The target is a YlbF family regulator from Latilactobacillus fuchuensis.

Target sequence: MTEEKMLALEPAIVAELDRLTTLIQANQTVQRFQAIEQTVKQHPEIAQLQTDIEAAQKEAVQAVHYNKPNAARVDNQVADQLNQQLADNPLVQEYRAALYEANATLEYMTTYLQSQIDGLDE

Starting binder: MEEFSPFDEAGPKAEELFEKAVKKLKSLRKKAAEKAIKELAKNAKTEEERKKLEKAVKKTEKRKQKSILKAIWNLVLGFKKKFKDF

This is the structural model for those sequences.
């Protein structure tokens, strides 16, 4: 029996792991990101920009494949211009700031856990 | 302070709450180990035997703590995988 299966047999530990899941889900920084994420991913103008960027990137890859470097350069310039429009969007800026904060919080948690595992010295 | 900030403050930082929850899990394991040692001490005939059993329980508990910390690590990884730029 693996250690994971032994862990599943201990109800008090399972309950505390469920509490940790709830704690992370209820975290204000995580909640803020998830709320903004829903708005951004349902925003039709942002969705259209993403589609156009993907199309331009696909065209650039295809131009490279057919040995057409001038066409590839134009396609990459189009993708760059569209990415700049995306980056200038205030809702996208708010989304990326919230994503950065949420990831920083989660990175802190993994760094803390690694230090606790290393502290066990085996 | 019993009430929320009137603006955006929600109380203790996520880092503090997470560390407190991890410490609670470690405390639960420590209490379980202490209980196991007390039960084994009832049947130990010598102090040498009791110390030997105590070492064995502590070694097992160290492995269980590592497993719990890795389980939490995988839980946090699950959240990190959801948080990607589009």
């Amino acid at each position: 029996m693996t250690e994971e299966k032994m862990l599943a047999l201990e109800p008090a530990i399972v309950a505390e792991l469920d509490r940790l899941t709830t704690l992370i889900q209820a975290n204000q920084t995580v909640q803020r990101f998830q709320a903004i994420e829903q708005t951004v991913k349902q925003h039709p103008e942002i969705a259209q920009l993403q589609t156009d960027i993907e199309a331009a990137q696909k065209e650039a890859v295809q131009a490279v494949h057919y040995n057409k470097p001038n066409a590839a350069r134009v396609d990459n310039q189009v993708a760059d211009q569209l990415n700049q429009q995306l980056a200038d969007n205030p809702l996208v800026q708010e989304y990326r700031a919230a994503l950065y904060e949420a990831n920083a919080t989660l990175e802190y948690m993994t760094t803390y856990l690694q230090s606790q595992i290393d502290g066990l010295d085996e | 302070m019993e009430e929320f900030s009137p603006f955006d403050e929600a109380g203790p930082k996520a880092e503090e709450l997470f560390e407190k929850a991890v410490k609670k899990l470690k405390s639960l394991r420590k209490k379980a180990a202490e209980k196991a040692i007390k039960e084994l001490a009832k049947n130990a005939k010598t102090e040498e035997e009791r110390k030997k059993l105590e070492k064995a329980v502590k070694k097992t508990e160290k492995r269980k703590q590592k497993s719990i910390l890795k389980a939490i690590w995988n839980l946090v990884l699950g959240f990190k995988k959801k948080f990607k730029d589009f």

Every structure and every change in binding described here is a computed prediction, and none has been measured.

## Round 1: Glu15Pro, Leu69Asn, Lys80Glu

In the binder's first helix, Glu15 rests on the target's Tyr108. In its second helix, Leu69 lies against the target's Gln116 and Ile117, while Lys80 touches Leu106 and forms a salt bridge with Glu107. (Swaps are always in the binder, and the partners they touch are always on the target.) With proline, asparagine and glutamate in these places, the design ranks far worse than the start.

Pro15 only grazes Tyr108, Asn69 loses Gln116, and the salt bridge is gone. Any of these could matter: proline tends to disrupt helices, and Glu80 brings a negative charge near acidic Glu107.

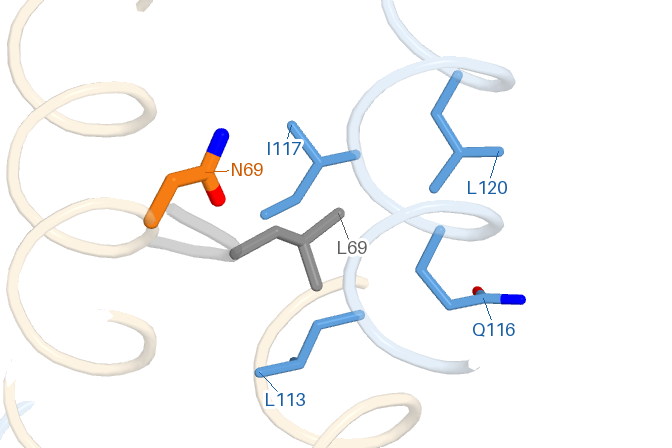
Leu69Asn beside the target's Leu113, Gln116, Ile117 and Leu120, with the old side chain gray, the new one orange and target residues blue. Here and below, any dashes link polar atoms that lie close in one sampled model; the text follows the consensus of the predictions, so the two can differ.

## Round 2: Leu17Glu, Ala21Gly, Lys35Ala

All three swaps fall in the first helix. The binder's Leu17 touches the target's Leu23, Ala21 sits on Leu20, and Lys35 has no lasting partner. The result scores above the start and becomes the incumbent.

The new residues make only glancing contacts. Elsewhere, the binder's Phe18 and Val76 both reach the target's Ile24, and Lys70 meets Ile117, though Phe83 loses a backbone hydrogen bond to Asn103. Perhaps the helices settle more snugly, but no single swap can take the credit.

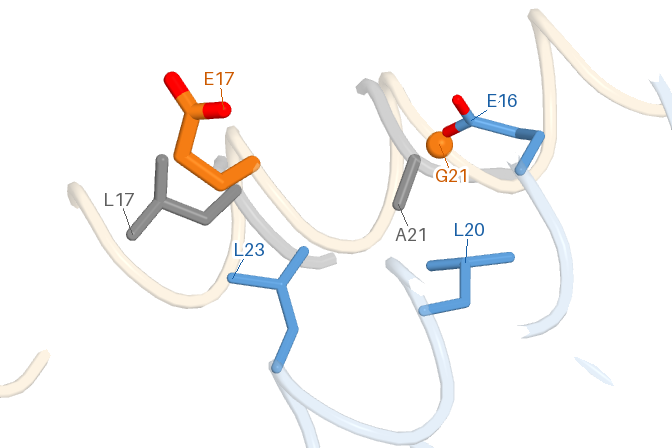
Ala21Gly and Leu17Glu with the target's Glu16, Leu20 and Leu23.

## Round 3: Val22Met, Leu75Thr, Phe83Tyr

Val22 leans on Tyr112, and Leu75 on Thr21 and Ile24. Phe83, in the binder's tail, sits among Val30, Phe33, Gln34, Ala102 and Leu106. This variant ranks far worse than the incumbent.

Met22 adds Leu113 and Thr75 loses Thr21, but the striking change is Tyr83, which leaves the pocket and merely brushes Leu99 and Asn103. That mostly nonpolar site may have no place for a hydroxyl.

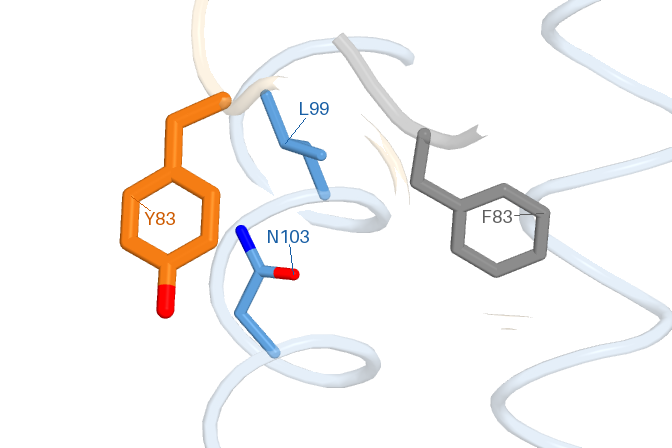
Phe83Tyr near the target's Leu99 and Asn103, with the old binder laid onto the new pose.

## Round 4: Val22Leu, Val76Ile, Phe79Trp

Each swap enlarges a hydrophobic side chain. Val22 touches Tyr112; Val76 meets Ile24, Leu106, Met109 and Thr110; and Phe79 covers Ile24, Gln25, Val30 and Leu106. Together they score below the incumbent.

Leu22 picks up Leu113, while Ile76 and Trp79 find no new partners. The extra bulk may crowd an already filled surface, though the contacts show no clear cause.

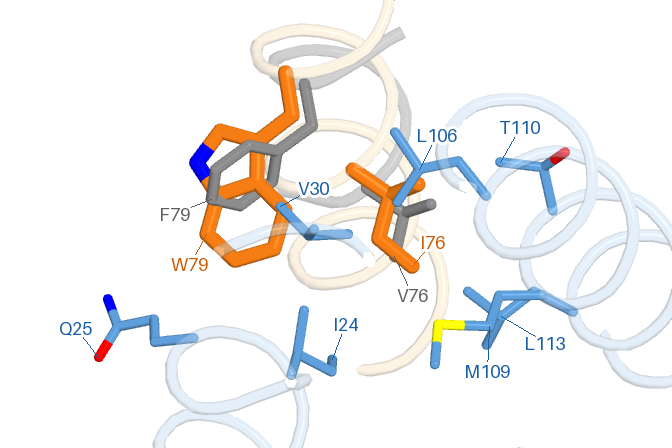
Val76Ile and Phe79Trp among the target's Ile24, Gln25, Val30, Leu106, Met109, Thr110 and Leu113.

## Round 5: Leu25Gln, Lys62Arg, Phe83Trp

Leu25 lies across Ile13, Glu16 and Leu20, Lys62 hydrogen-bonds to the backbone of Leu120, and Phe83 occupies its pocket. The new design ranks worse.

Arg62 preserves the hydrogen bond, but polar Gln25 keeps only Glu16. Trp83 trades Gln34 for Leu99 and Asn103, and the binder's nearby Asp85 loses its salt bridge to Arg96. Lost hydrophobic contact and a disturbed tail are both plausible costs.

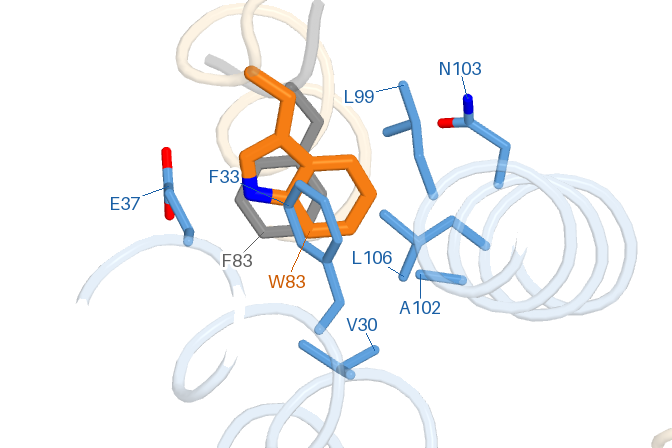
Phe83Trp with the target's Val30, Phe33, Glu37, Leu99, Ala102, Asn103 and Leu106.

## Round 6: Lys26Tyr, Leu75Phe, Phe79Leu

Lys26 hardly reaches Gln116. Leu75 touches Thr21 and Ile24, and one helical turn away Phe79 spans Ile24, Gln25, Val30 and Leu106. This combination ranks better and takes over as the incumbent, carrying the round 2 swaps with it.

Tyr26 lies against Gln116 and Leu120 and hydrogen-bonds to the Gln116 backbone. Phe75 extends to Gln25, while Leu79 only skims Ile24 and Leu106. Tyrosine's pairing of a broad ring with a hydrogen-bonding tip is an appealing explanation, although the swaps arrive together.

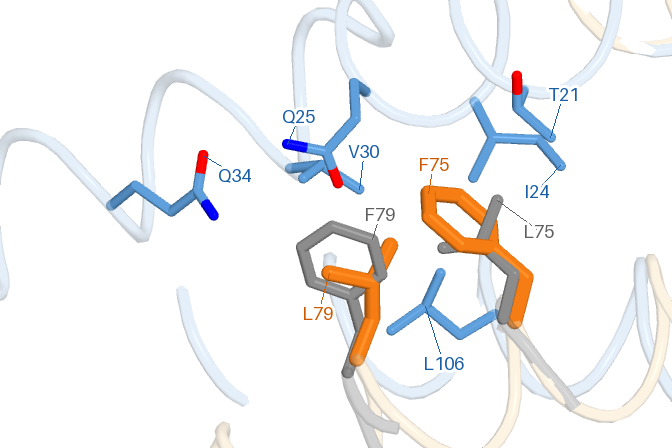
Phe79Leu and Leu75Phe against the target's Thr21, Ile24, Gln25, Val30, Gln34 and Leu106.

## Round 7: Phe7Leu, Glu15Val, Phe75Gln

Phe7, in the binder's opening loop, has no regular partner. Glu15 rests on Tyr108, and Phe75 covers Thr21, Ile24 and Gln25. The swaps leave the design scoring below the incumbent.

Leu7 finds Arg32, and Val15 stays on Tyr108. Gln75 hydrogen-bonds to Thr21 but gives up Ile24 and Gln25. That smaller footprint might contribute, as might valine's weak preference for helices.

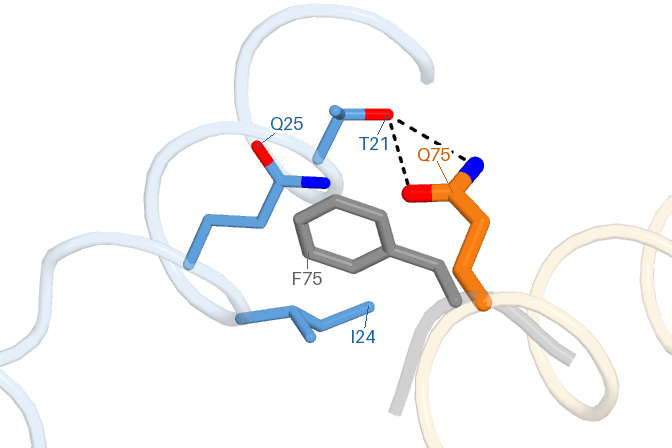
Phe75Gln next to the target's Thr21, Ile24 and Gln25.

## Round 8: Phe18Trp, Glu19Met, Phe83Trp

Phe18 nestles among Ile24, Met109, Tyr112 and Leu113. Glu19 hydrogen-bonds to Tyr108 and touches Tyr112, and Phe83 sits in the tail's pocket. The trio ranks worse.

Trp18 gains Leu20 and a hydrogen bond to the Met109 backbone, yet Met19 loses Tyr108, and Trp83 again lets go of Gln34. The salt bridge between the binder's Lys80 and the target's Glu107 also disappears. Larger rings may gain their contacts by displacing useful neighbors.

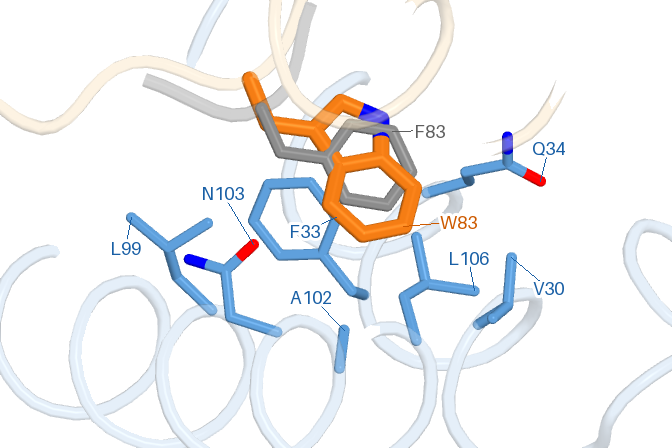
Phe83Trp amid the target's Val30, Phe33, Gln34, Leu99, Ala102, Asn103 and Leu106.

## Round 9: Glu15Asp, Val22Ile, Lys66Ile

Glu15 touches Tyr108 and Val22 touches Tyr112. Lys66, in the second helix, runs along Ile117 and Leu120 and forms a salt bridge with Asp121. The variant scores about level with the incumbent, which stays.

Asp15 holds on to Tyr108, Ile22 adds Leu113, and Ile66 keeps only Leu120. Either that salt bridge matters little, or the gain at position 22 offsets it.

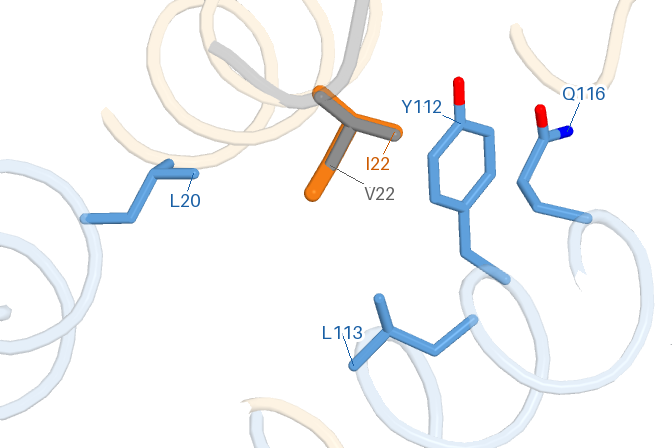
Val22Ile with the target's Leu20, Tyr112, Leu113 and Gln116.

## Round 10: Arg29Met, Phe75Gln, Phe86Gln

Arg29 pairs with Glu10, and Phe75 covers Thr21, Ile24 and Gln25. The binder's last residue, Phe86, tucks among the target's Val40, Ile46, Gln50, Leu86, Val92 and Tyr95. Replacing them gives a design that ranks worse.

Met29 cannot form the salt bridge, and Gln75 again retreats to Thr21. Gln86 only brushes Glu37 and Tyr95, and the binder's Lys84 loses its backbone hydrogen bond to Tyr95. A polar amide is probably a poor substitute for a ring in this greasy pocket.

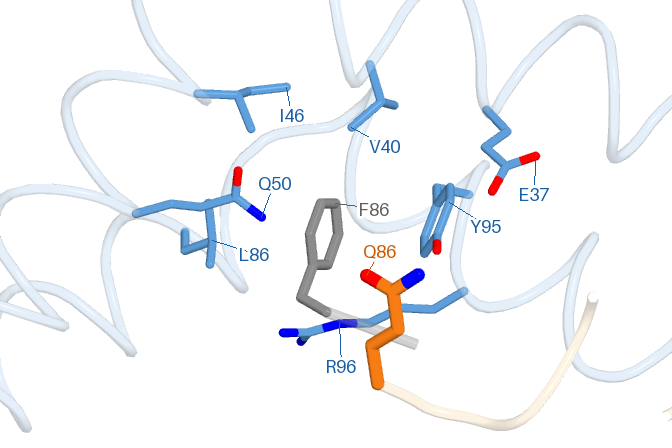
Phe86Gln with the target's Glu37, Val40, Ile46, Gln50, Leu86, Tyr95 and Arg96.

## Round 11: Lys23Asp, Trp73Asn, Lys80Arg

Lys23 just grazes Tyr112, Trp73 lies on Thr110 and Leu113, and Lys80 touches Leu106 while pairing with Glu107. The ranking is essentially unchanged, and the incumbent remains.

Asp23 stays peripheral. Asn73 keeps both of tryptophan's partners and adds a hydrogen bond to Thr110, while Arg80 preserves the salt bridge. Each replacement seems able to do its predecessor's job.

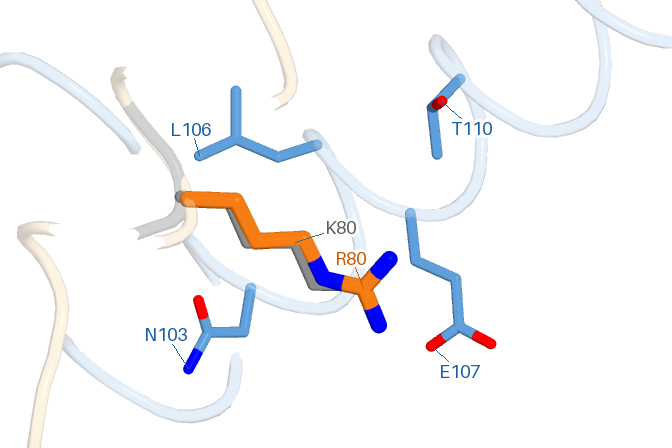
Lys80Arg near the target's Asn103, Leu106, Glu107 and Thr110.

## Round 12: Glu15Val, Tyr26Met, Phe75Gln

Two swaps from round 7 return, at Glu15 on Tyr108 and at Phe75 on Thr21, Ile24 and Gln25. The third replaces Tyr26, which rests on Leu120 and hydrogen-bonds to the Gln116 backbone. The design scores below the incumbent.

Val15 and Gln75 behave as before, and Met26 finds no stable partner. Losing tyrosine's contacts may hurt, but the other swaps already appeared in a lower-ranked design.

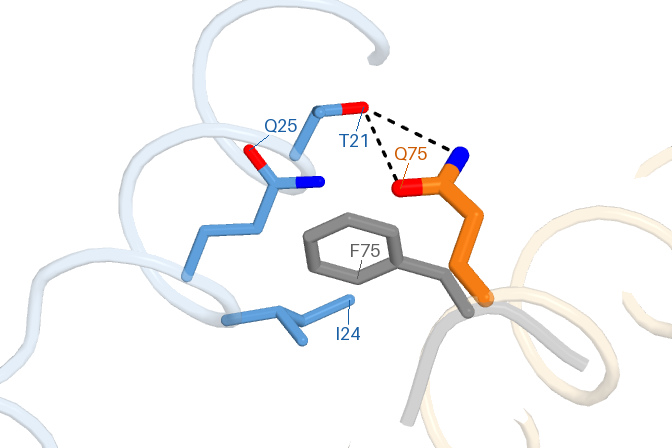
Phe75Gln alongside the target's Thr21, Ile24 and Gln25.

## Round 13: Phe18Leu, Tyr26Glu, Ile72Val

Phe18 sits among Ile24, Met109, Tyr112 and Leu113, and Tyr26 holds Gln116 and Leu120. Ile72, in the second helix, touches the target's Leu17 and Leu113. With smaller residues at all three positions, the binder ranks worse.

Leu18 exchanges Ile24 for Leu20, Glu26 comes away from the target, and Val72 no longer reaches Leu17. The hydrophobic center of the interface is probably less well filled.

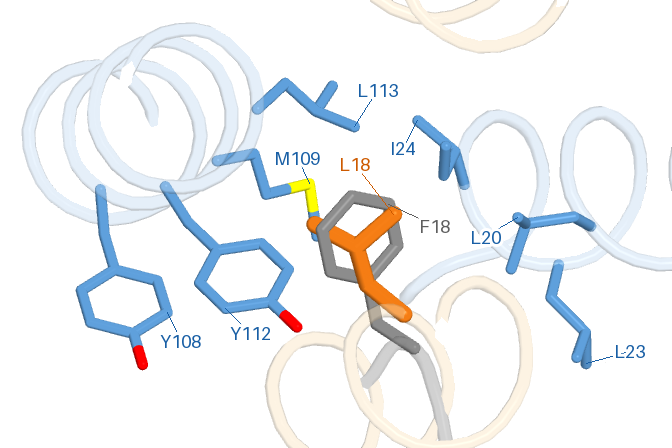
Phe18Leu among the target's Leu20, Leu23, Ile24, Tyr108, Met109, Tyr112 and Leu113.

## Round 14: Glu15Val, Tyr26Met, Lys80Asn

Here Phe75 is left alone. The swaps affect Glu15 on Tyr108, Tyr26 on Gln116 and Leu120, and Lys80 on Leu106 and Glu107. This version scores below the incumbent.

Val15 still meets Tyr108. Met26 touches Gln116 but lacks the hydrogen bond and the Leu120 contact, and neutral Asn80 keeps Leu106 without the salt bridge. Both polar links may count, though valine at 15 also remains a suspect.

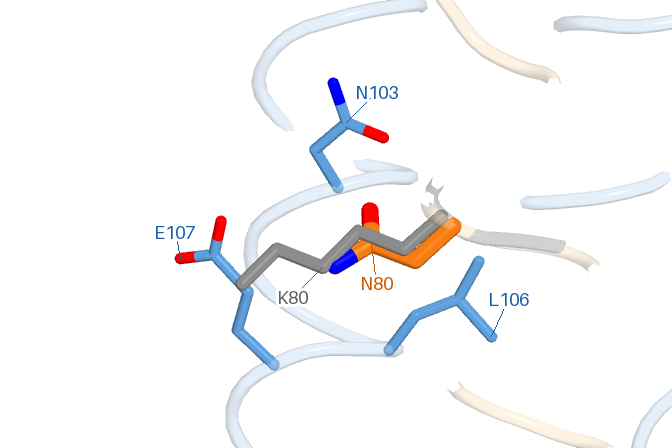
Lys80Asn beside the target's Asn103, Leu106 and Glu107.

## Round 15: Lys24Leu, Trp73Leu, Phe75Gln

The binder's Lys24 forms a salt bridge with Glu16, Trp73 lies on Thr110 and Leu113, and Phe75 spans Thr21, Ile24 and Gln25. The design ranks about even with the incumbent and does not replace it.

Leu24 touches Glu16 without the charge pairing, though the binder's Glu17 gains a salt bridge to Arg19. Leu73 keeps tryptophan's partners, and Gln75 again hydrogen-bonds to Thr21. Glutamine can evidently be accommodated at 75, so the drops in rounds 7, 10 and 12 may owe more to the accompanying swaps.

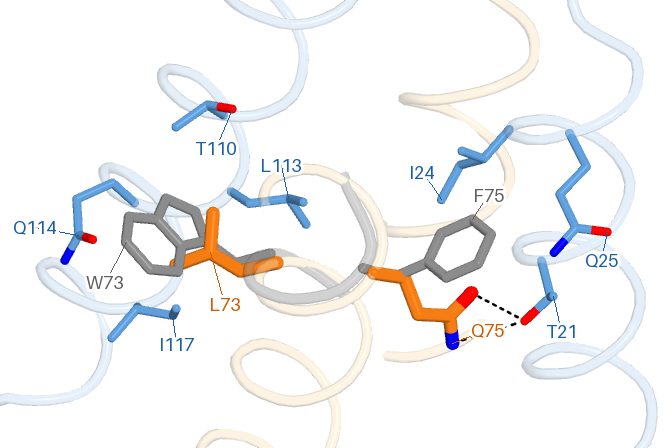
Trp73Leu and Phe75Gln with the target's Thr21, Ile24, Gln25, Thr110, Leu113, Gln114 and Ile117.

## Round 16: Asp8Gln, Phe18Leu, Phe83Lys

Asp8, in the opening loop, makes no lasting contact. Phe18 sits against Ile24, Met109, Tyr112 and Leu113, and Phe83 against Val30, Phe33, Gln34, Ala102 and Leu106. The outcome is a score far below the incumbent's.

The binder shifts on the target. Gln8 remains free, Leu18 loses Ile24 and Tyr112 while picking up Leu23, and Lys83 has no stable contact. The binder's Glu15 and Glu19 both leave Tyr108. A charged side chain facing a nonpolar pocket, together with the loss of the ring at 18, probably loosens two anchors at once.

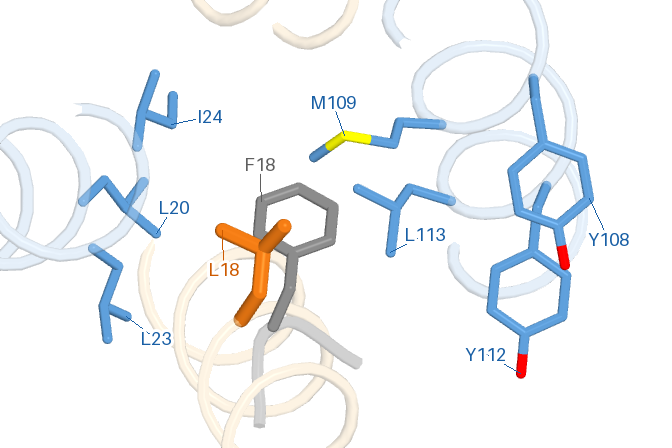
Phe18Leu with the target's Leu20, Leu23, Ile24, Tyr108, Met109, Tyr112 and Leu113.

## What this target wants

The best design is the one from round 6. It carries Leu17Glu, Ala21Gly, Lys26Tyr, Lys35Ala, Leu75Phe and Phe79Leu, ranks better than the start, and has a confidently predicted interface.

Final binder: MEEFSPFDEAGPKAEEEFEKGVKKLYSLRKKAAEAAIKELAKNAKTEEERKKLEKAVKKTEKRKQKSILKAIWNFVLGLKKKFKDF

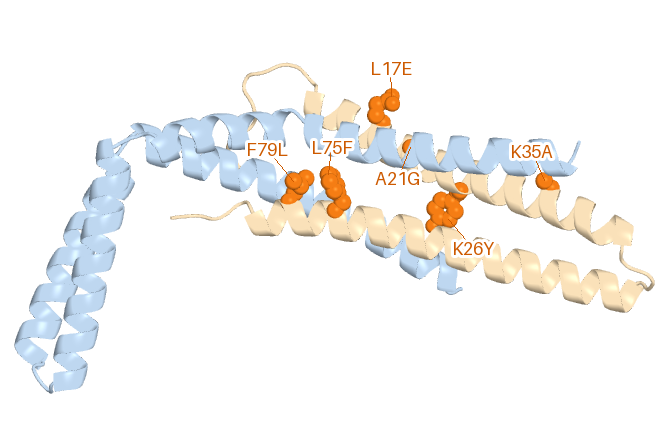
The whole final complex, with the target pale blue, the binder pale orange and side chains that differ from the start as orange spheres.

The predictions favor two helices laid along the target's hydrophobic surface, with a tail that fills nearby pockets. Swaps were always tested in groups, so each preference is an inference. The clearest is for phenylalanine at binder position 83, by the target's Val30, Phe33 and Leu106, where tyrosine, tryptophan and lysine all appear only in lower-ranked designs. Phenylalanine also looks best at 18, against Met109, Tyr112 and Leu113, and, on thinner evidence, in the pocket at 86. The binder's Leu25, Leu69, Ile72 and Val76 supply the aliphatic contacts around these rings.

At the edges, the predictions favor tyrosine at 26 to reach the target's Gln116 backbone and Leu120, glutamate at 19 to hydrogen-bond with Tyr108, and lysine or arginine at 80 to face Glu107. Binder positions 23, 24, 66, 73 and 75 appear more forgiving. The changes to avoid are polar or charged groups in the tail's pockets, extra bulk at 76 and 79 together, proline or valine at 15, and loss of the positive charge at 80.